Reshaping a minibinder against a universal stress protein

The surface covered by this binder was a pair of strands and a neighbouring helix on a universal stress protein from an Acidimicrobiia bacterium. It offered an exposed strand edge, a patch of hydrophobic side chains and a polar rim.

The target sequence: MMTVYVVGTDGSDTAAKAGERTAELALATGASIHVVCAFTRRGATTVGLGSDVFTISEIAEAEQIAEQQAAIYRAAGITATVSACEGKPAAAILEEAERVEADMIVVGNRRMQGVQRVLGAVANDVAHHAPCDVLVVKTV

The starting binder, 67 residues long: QTLTAGIEGENIYFYIDGKPIFSKDDEEFYKKIKELVKEAEETKDKEEKKKILKQILILIKQYLKNQ

Modelled complex:
């Protein structure tokens, strides 16, 4: 039976910091990592270069964002899986944590603008509703 | 929405729905995108080219979100 950590990413450098901390923990404990990227609409973008034209869906973008983070984990010797989920980030993270029976969820603290330091909406929602332990990583 | 890359002289330009996107003030971002466009142009395999264009799209969307 393998320990599983869930981490969310939006492809930002801030999300990458939470991902790095997750990798450190997974290497120390032998856990696998399940990477979740949420997308909010079923849209697509047409991308052209010269005569080549491609249609890229928002789900395909989210899959690639998650896969890029998972590839970093796999290069470090960590077993990683990915999921792209329609919906709000916190809901996607919680849903996937339930589905994979996660032992821990890792989220960043995602700072609000201004001078006050508060947990972001994702970290707050995850901490209140998680089916498992939650680690909040200081990313700012 | 349509993202198109164009070449004009020695410069590479990006357009969303025909409107140009300018990234010259961020030299690292501009350099990164230019290298990806070159890689995409040199790639023959359609699936690999699409992967590179996806990366370009992801980076541009993140860039615009931060402006």
């Amino acid at each position: 039976m393998m320990t599983v950590y869930v981490v969310g990413t939006d492809g930002s450098d801030t999300a990458a910091k939470a991902g790095e901390r997750t990798a450190e923990l997974a290497l120390a404990t032998g856990a696998s990592i399940h990477v979740v990227c949420a997308f909010t609409r079923r849209g697509a973008t047409t991308v052209g270069l010269g005569s080549d034209v491609f249609t890229i869906s928002e789900i395909a973008e989210a899959e690639q964002i998650a896969e890029q983070q998972a590839a970093i984990y796999r290069a470090a010797g960590i077993t990683a899986t990915v999921s792209a989920c329609e919906g709000k980030p916190a809901a996607a993270i919680l849903e996937e944590a339930e589905r994979v029976e996660a032992d821990m969820i890792v989220v960043g603290n995602r700072r609000m603008q201004g001078v006050q330091r508060v947990l972001g909406a994702v970290a707050n929602d995850v901490a209140h509703h998680a089916p498992c332990d939650v680690l909040v990583v200081k990313t700012v | 929405q349509t993202l198109t890359a164009g070449i004009e002289g020695e410069n590479i330009y990006f357009y969303i729905d025909g409107k140009p996107i300018f990234s010259k003030d961020d030299e690292e971002f501009y350099k990164k995108i230019k290298e990806l466009v070159k890689e995409a142009e040199e790639t023959k395999d359609k699936e690999e080219k699409k992967k590179i264009l996806k990366q370009i799209l992801i980076l541009i969307k993140q860039y615009l979100k931060n402006q």

Every structure and outcome here was computed, and none was measured in an experiment.

At the start, the binder's first strand paired with the backbone of target Thr46 and Gly48. Its second helix lay across target Val47, Phe54 and Ile56 and reached the target helix around Glu61 and Gln64. Each step made one or more changes to the current lead, the best design up to that point.

Under L3F+K46R+L53F, predicted affinity for the target held steady. Binder Phe53 kept the leucine's packing on target Val47, Leu49 and Phe54 and added Asp52. However, Phe3 lost contact with target Val47 and Gly48, and Arg46 exchanged a salt bridge with Asp52 for packing on Phe54. Gains and losses may have cancelled, and the starting design remained the lead.

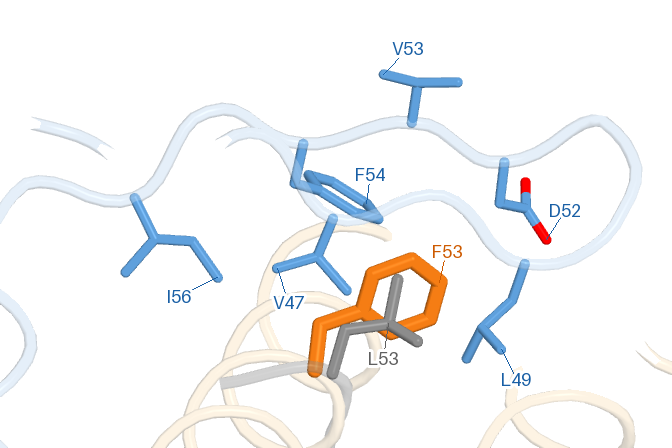
L53F near target Val47, Leu49, Asp52 and Phe54, with the old side chain in gray, the new one in orange and target residues in blue. Dashes in these pictures mark polar contacts in a single prediction; the text counts only contacts that most of the models share.

Q1A+K51N+K54Y was scored as probably a far worse binder. Binder Gln1 had rested on target Thr45, the Lys51 backbone had hydrogen-bonded to Gln64, and Lys54 had lain against Ile56, Ala60 and Gln64. The variant could not be placed reliably on the target. A broad tyrosine ring may have fitted poorly at 54, but any of the changes could have been responsible.

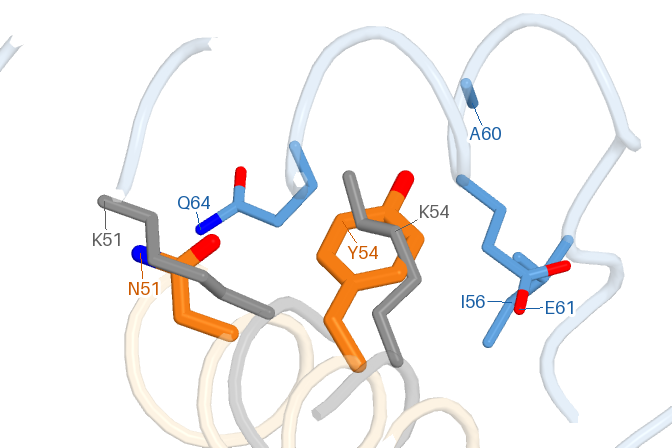
K54Y and K51N beside target Ile56, Ala60, Glu61 and Gln64.

With A5G+K50L+L53K introduced, predicted affinity fell sharply, and no convincing complex emerged. Binder Leu53 had sat among target Val47, Leu49 and Phe54, where a lysine's charge would be costly to bury. Glycine may also have loosened the strand that paired with target Gly48, while the effect of replacing Lys50, against target Phe54, could not be separated out.

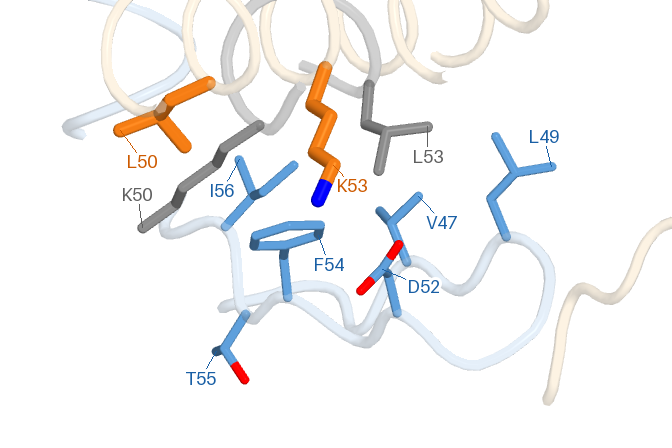
L53K and K50L, overlaid on the earlier design's pose, near target Val47, Leu49 and Phe54.

The binder carrying Q1V+A40S+E41R was predicted to bind far less well than the current lead. The changes removed Gln1 from target Thr45 and altered two first-helix residues facing target Leu49: Glu41, which had leaned on it, and Ala40, which had only grazed it. No dependable binding mode remained, and these modest contacts did not explain so large a loss.

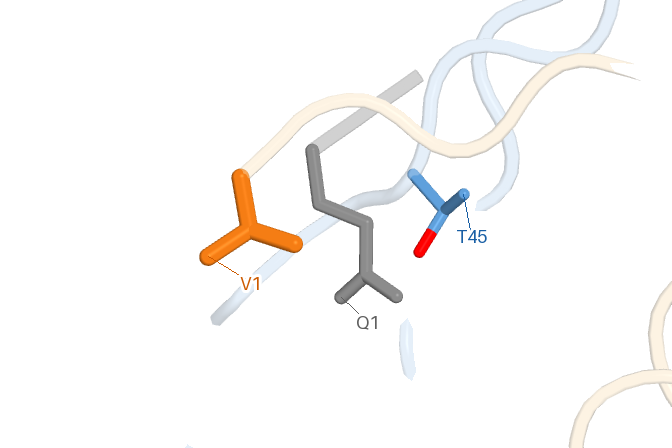
Q1V beside target Thr45, superimposed on the earlier design's pose.

Under A40L+L57Q+Q62R, expected affinity dropped steeply, and the binder's position became uncertain. Binder Leu57 had nestled against target Thr45, Ile56 and Glu61, and glutamine put a polar amide there. The variant also replaced Gln62, which had hydrogen-bonded to the backbone of target Asp10, and enlarged Ala40, so there were several plausible causes.

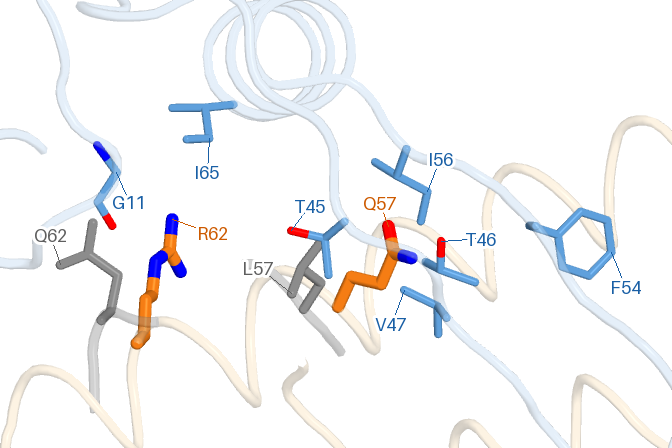
L57Q and Q62R, set on the earlier design's pose, with target Gly11, Thr45, Ile56 and Ile65.

I33M+K50E+K65R came out of the prediction as probably a better binder and became the current lead. Binder Lys65 had been close to the like-charged target Arg110, whereas Arg65 formed a salt bridge with target Asp10. Glu50 lay against target Phe54 as the lysine had, and position 33 had no lasting target contact in either form. The new charge pair was the most visible explanation, although it was not tested alone.

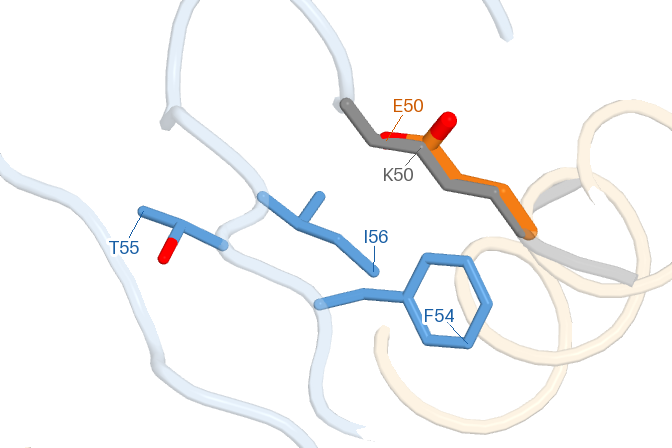
K50E next to target Phe54, Thr55 and Ile56.

With K46R+K51E+L57G introduced, modelled affinity fell a long way, leaving no trustworthy complex. Binder Lys46 had only brushed target Phe54 in this lead, and Lys51 had bonded to target Gln64 through its backbone. Glycine at 57 was the likelier culprit, since it removed the side chain that met target Thr45, Ile56 and Glu61 and tends to destabilize helices.

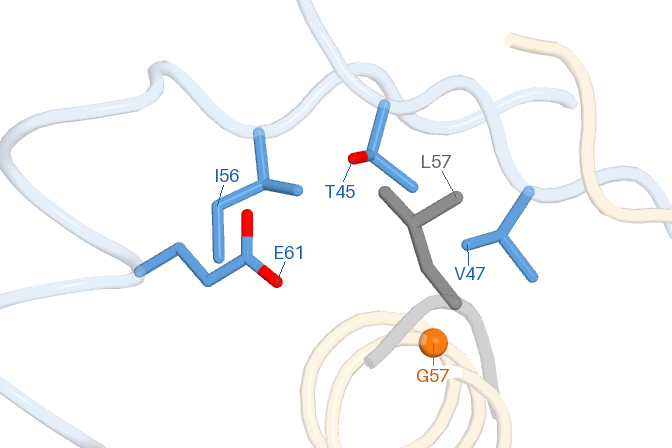
L57G facing target Thr45, Val47, Ile56 and Glu61.

The design with E41Q+K49E+K54R was predicted to fall far short of the current lead and found no settled position. Binder Lys49 had formed a salt bridge with target Asp52 and packed on Phe54, so glutamate could have turned attraction into repulsion. The residues facing target Leu49 and Ile56 changed too, which left that reading unproven.

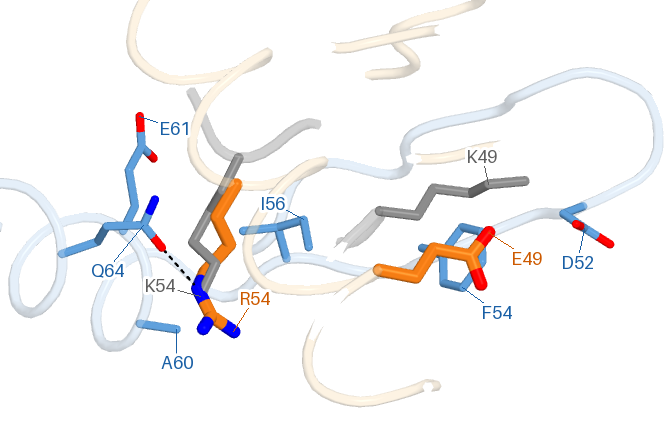
K54R and K49E with target Asp52, Phe54, Ile56 and Gln64.

Under E50M+K54R+L57E, computed affinity went down heavily, again without a reliable complex. Glutamate at binder position 57 would have brought a negative charge up to target Glu61 and the hydrophobic Ile56. Arg54 had now appeared in two much weaker variants, but each time alongside a suspect charge, so neither it nor Met50, in the position facing target Phe54, could be judged alone.

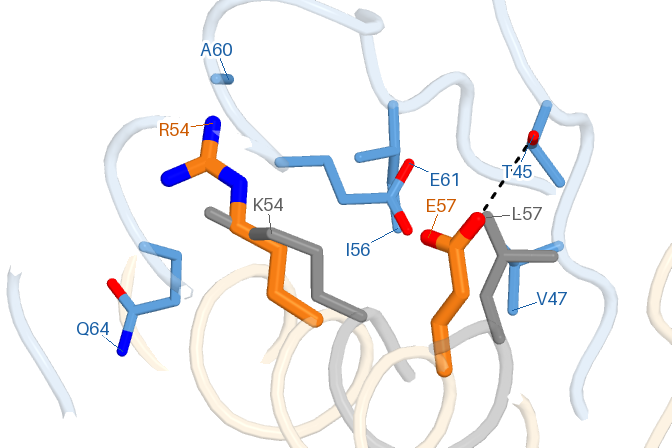
L57E and K54R near target Thr45, Ile56, Glu61 and Gln64.

L3M+L57F+I58S was likewise computed to be a much poorer binder, with no clear placement. Binder Leu3 had packed on target Val47, and Ile58 on Glu61, Gln64 and Ile65, a surface that a small serine would struggle to cover. Phenylalanine kept position 57 hydrophobic but may have been the wrong shape for the space beside target Thr45 and Ile56.

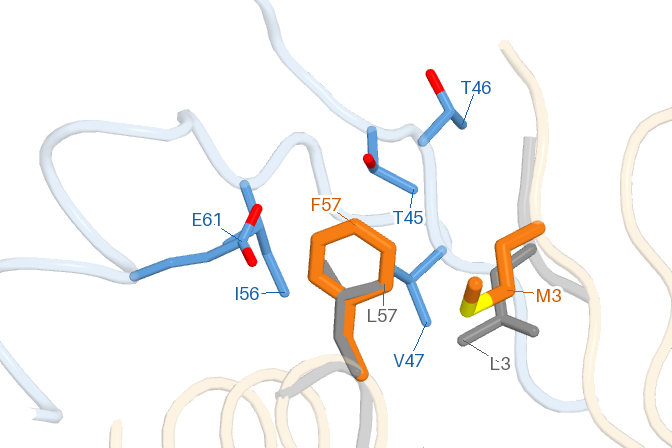
L57F and L3M, placed on the earlier design's pose, by target Thr45, Val47, Ile56 and Glu61.

With E41L introduced alone, predicted affinity fell sharply. Binder Glu41 had rested on target Leu49, and a leucine might have seemed a natural partner, yet the complex could no longer be modelled with confidence. The contacts did not explain this, although all the variants that replaced Glu41 had fared badly.

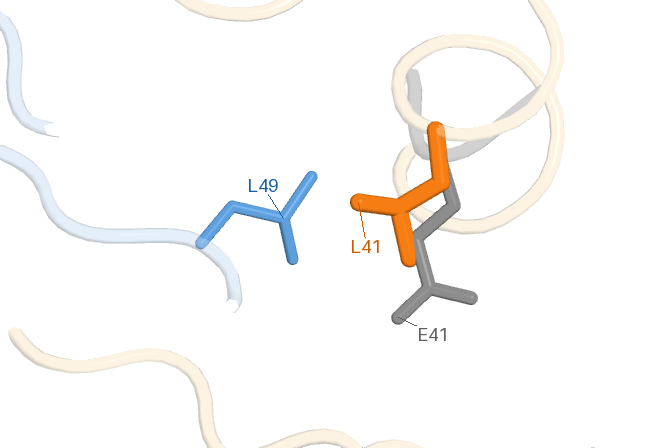
E41L beside target Leu49, overlaid on the earlier design's pose.

The binder carrying A40R was expected to bind far more weakly than the current lead and had no well-defined pose. Binder Ala40 had made only glancing contact with target Leu49. Serine and leucine here had also belonged to much weaker variants, so the position may have needed a residue both small and nonpolar, perhaps for the binder's own fold.

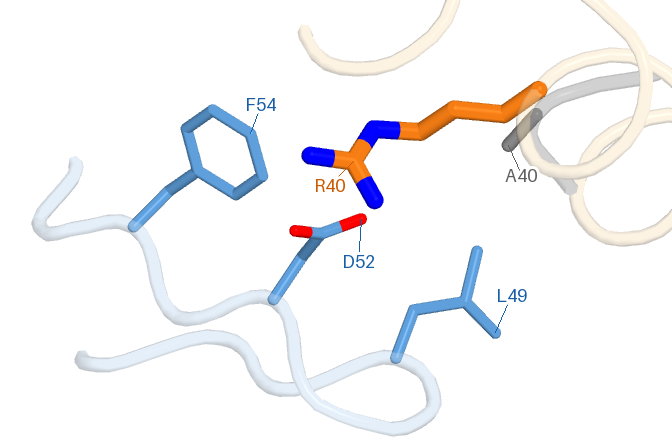
A40R, superimposed on the earlier design's pose, near target Leu49, Asp52 and Phe54.

Under A5I, predicted affinity went up greatly, and this design became the current lead. Binder Ile5 kept the alanine's backbone hydrogen bond with target Gly48 and added packing on Leu49. Binder Ile7 also came to rest on that leucine, while Glu41 lost its contact there. Isoleucine favors strands and offers a larger hydrophobic surface, so it plausibly both steadied the pairing and covered Leu49 better.

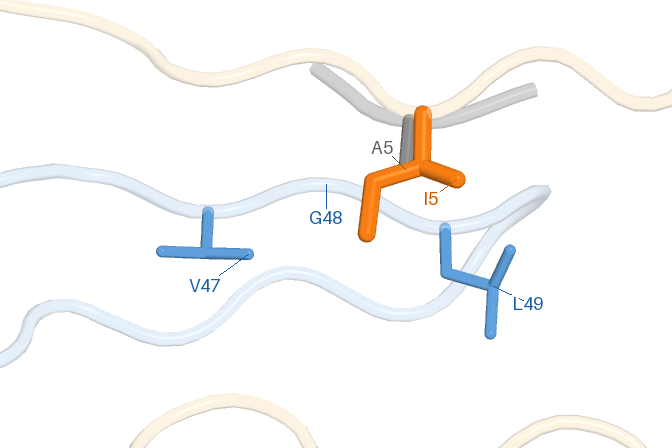
A5I along target Val47, Gly48 and Leu49.

L57K was rated by the prediction as probably a far worse binder. Lys57 gained salt bridges with target Glu58 and Glu61, but lost the packing on Val47 and Ile56 that the leucine had in this lead. Binder Ile7 also slipped off target Leu49. The new charge pairs apparently could not repay the lost hydrophobic fit, consistent with the poor showing of every earlier variant that replaced Leu57.

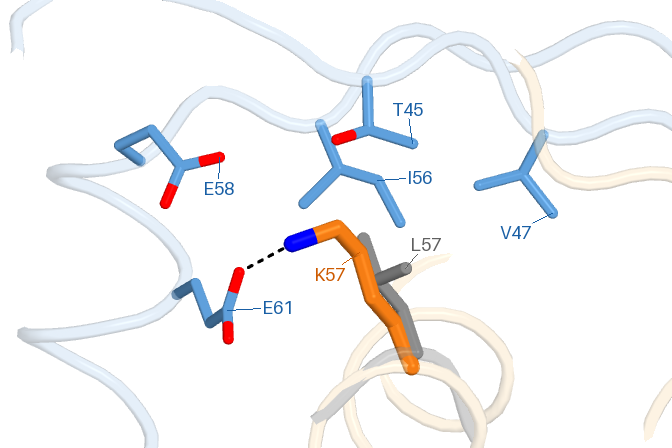
L57K among target Thr45, Val47, Ile56, Glu58 and Glu61.

With E8K+I16F+K54I introduced, modelled affinity rose, and all three changes were carried forward. Binder Ile54 packed on target Ile56, Glu61 and Gln64, where the lysine had met Ile56, Ala60 and Gln64. Phe16 just reached target Thr45, Lys8 made no persistent contact, and some packing was lost elsewhere, including that of binder Leu53 on target Leu49. A compact hydrophobic residue may have suited position 54 better than lysine, arginine or tyrosine, though no variant isolated it.

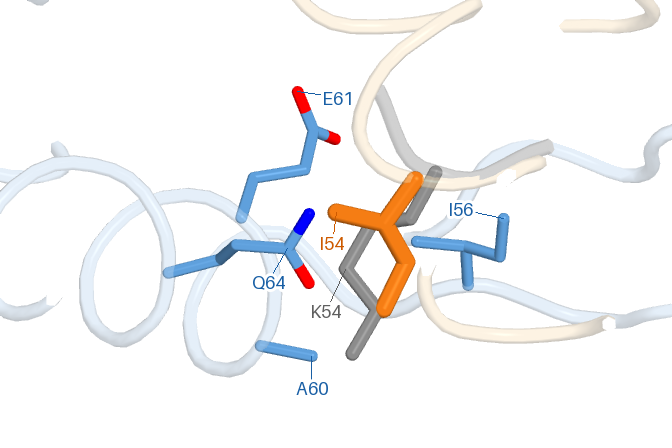
K54I against target Ile56, Ala60, Glu61 and Gln64.

The design with K19R+K44D+Q55N was predicted to match the current lead and did not replace it. Binder Asn55 preserved the glutamine's hydrogen bond to target Gln68, and loop positions 19 and 44 had no regular contact with the target. Binder Ile5 gained a backbone bond with target Gly50, while Leu53 lost its packing on Val47. Either amide seemed adequate at 55.

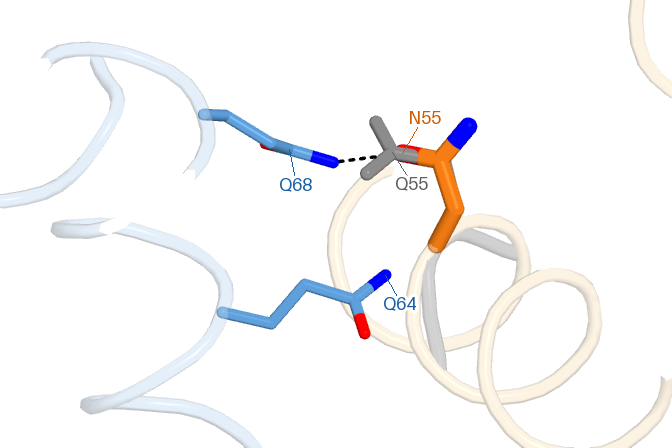
Q55N near target Gln64 and Gln68.

Under E42A, expected affinity held steady, and the lead was unchanged. Neither glutamate nor alanine at this first-helix position touched the target consistently, which probably explained why it tolerated a change when its neighbours at 40 and 41 had not.

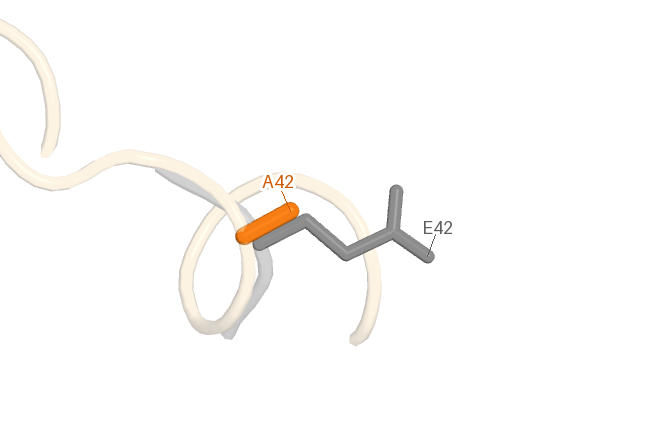
E42A, with no target residue close enough to be drawn.

E27S was computed to be probably a neutral change and was not kept. Binder position 27 had no sustained target contact before or after. Binder Leu53 lost its packing on target Val47, with no evident cost.

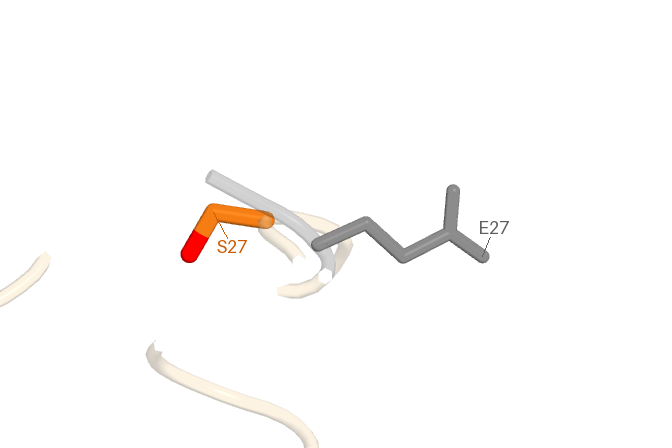
E27S, with no target residue within drawing range.

The best design overall was therefore the one reached with E8K+I16F+K54I, which also carried I33M+K50E+K65R and A5I. Its interface was modelled with confidence, and it was predicted to bind far better than the start.

Its sequence: QTLTIGIKGENIYFYFDGKPIFSKDDEEFYKKMKELVKEAEETKDKEEKEKILIQILILIKQYLRNQ

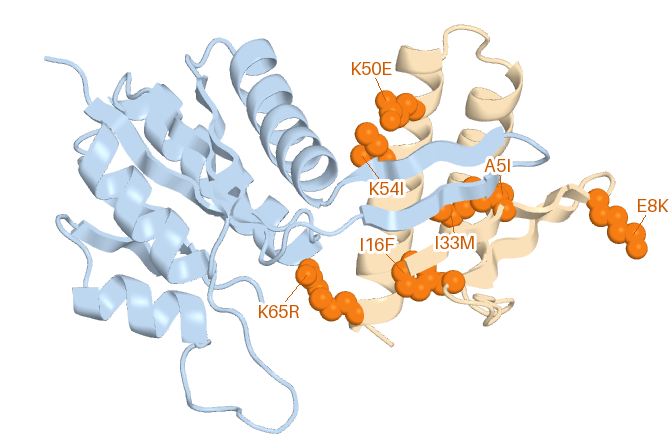
The whole final complex, with the target in pale blue, the binder in pale orange and the side chains that differ from the start as orange spheres.

What the predictions favored was a binder strand paired with target Thr46 and Gly48, with Leu3 on Val47 and with Ile5 and Ile7 covering Leu49. Isoleucine at 5 was the clearest single gain. On the second helix they favored hydrophobic residues: leucine, or possibly phenylalanine, at 53 against target Val47 and Phe54, isoleucine at 54 and leucine at 57 against Ile56, and isoleucine at 58 against Ile65.

Polar residues belonged around the rim, with binder Lys49, Lys61 and Arg65 pairing with target Asp52, Glu61 and Asp10, and an amide at 55 meeting Gln68. The predictions argued against replacing Ala40 or Glu41 and, less directly, against a negative charge at 49 or a positive one at 53. Above all, they argued against giving up Leu57, even in exchange for new salt bridges.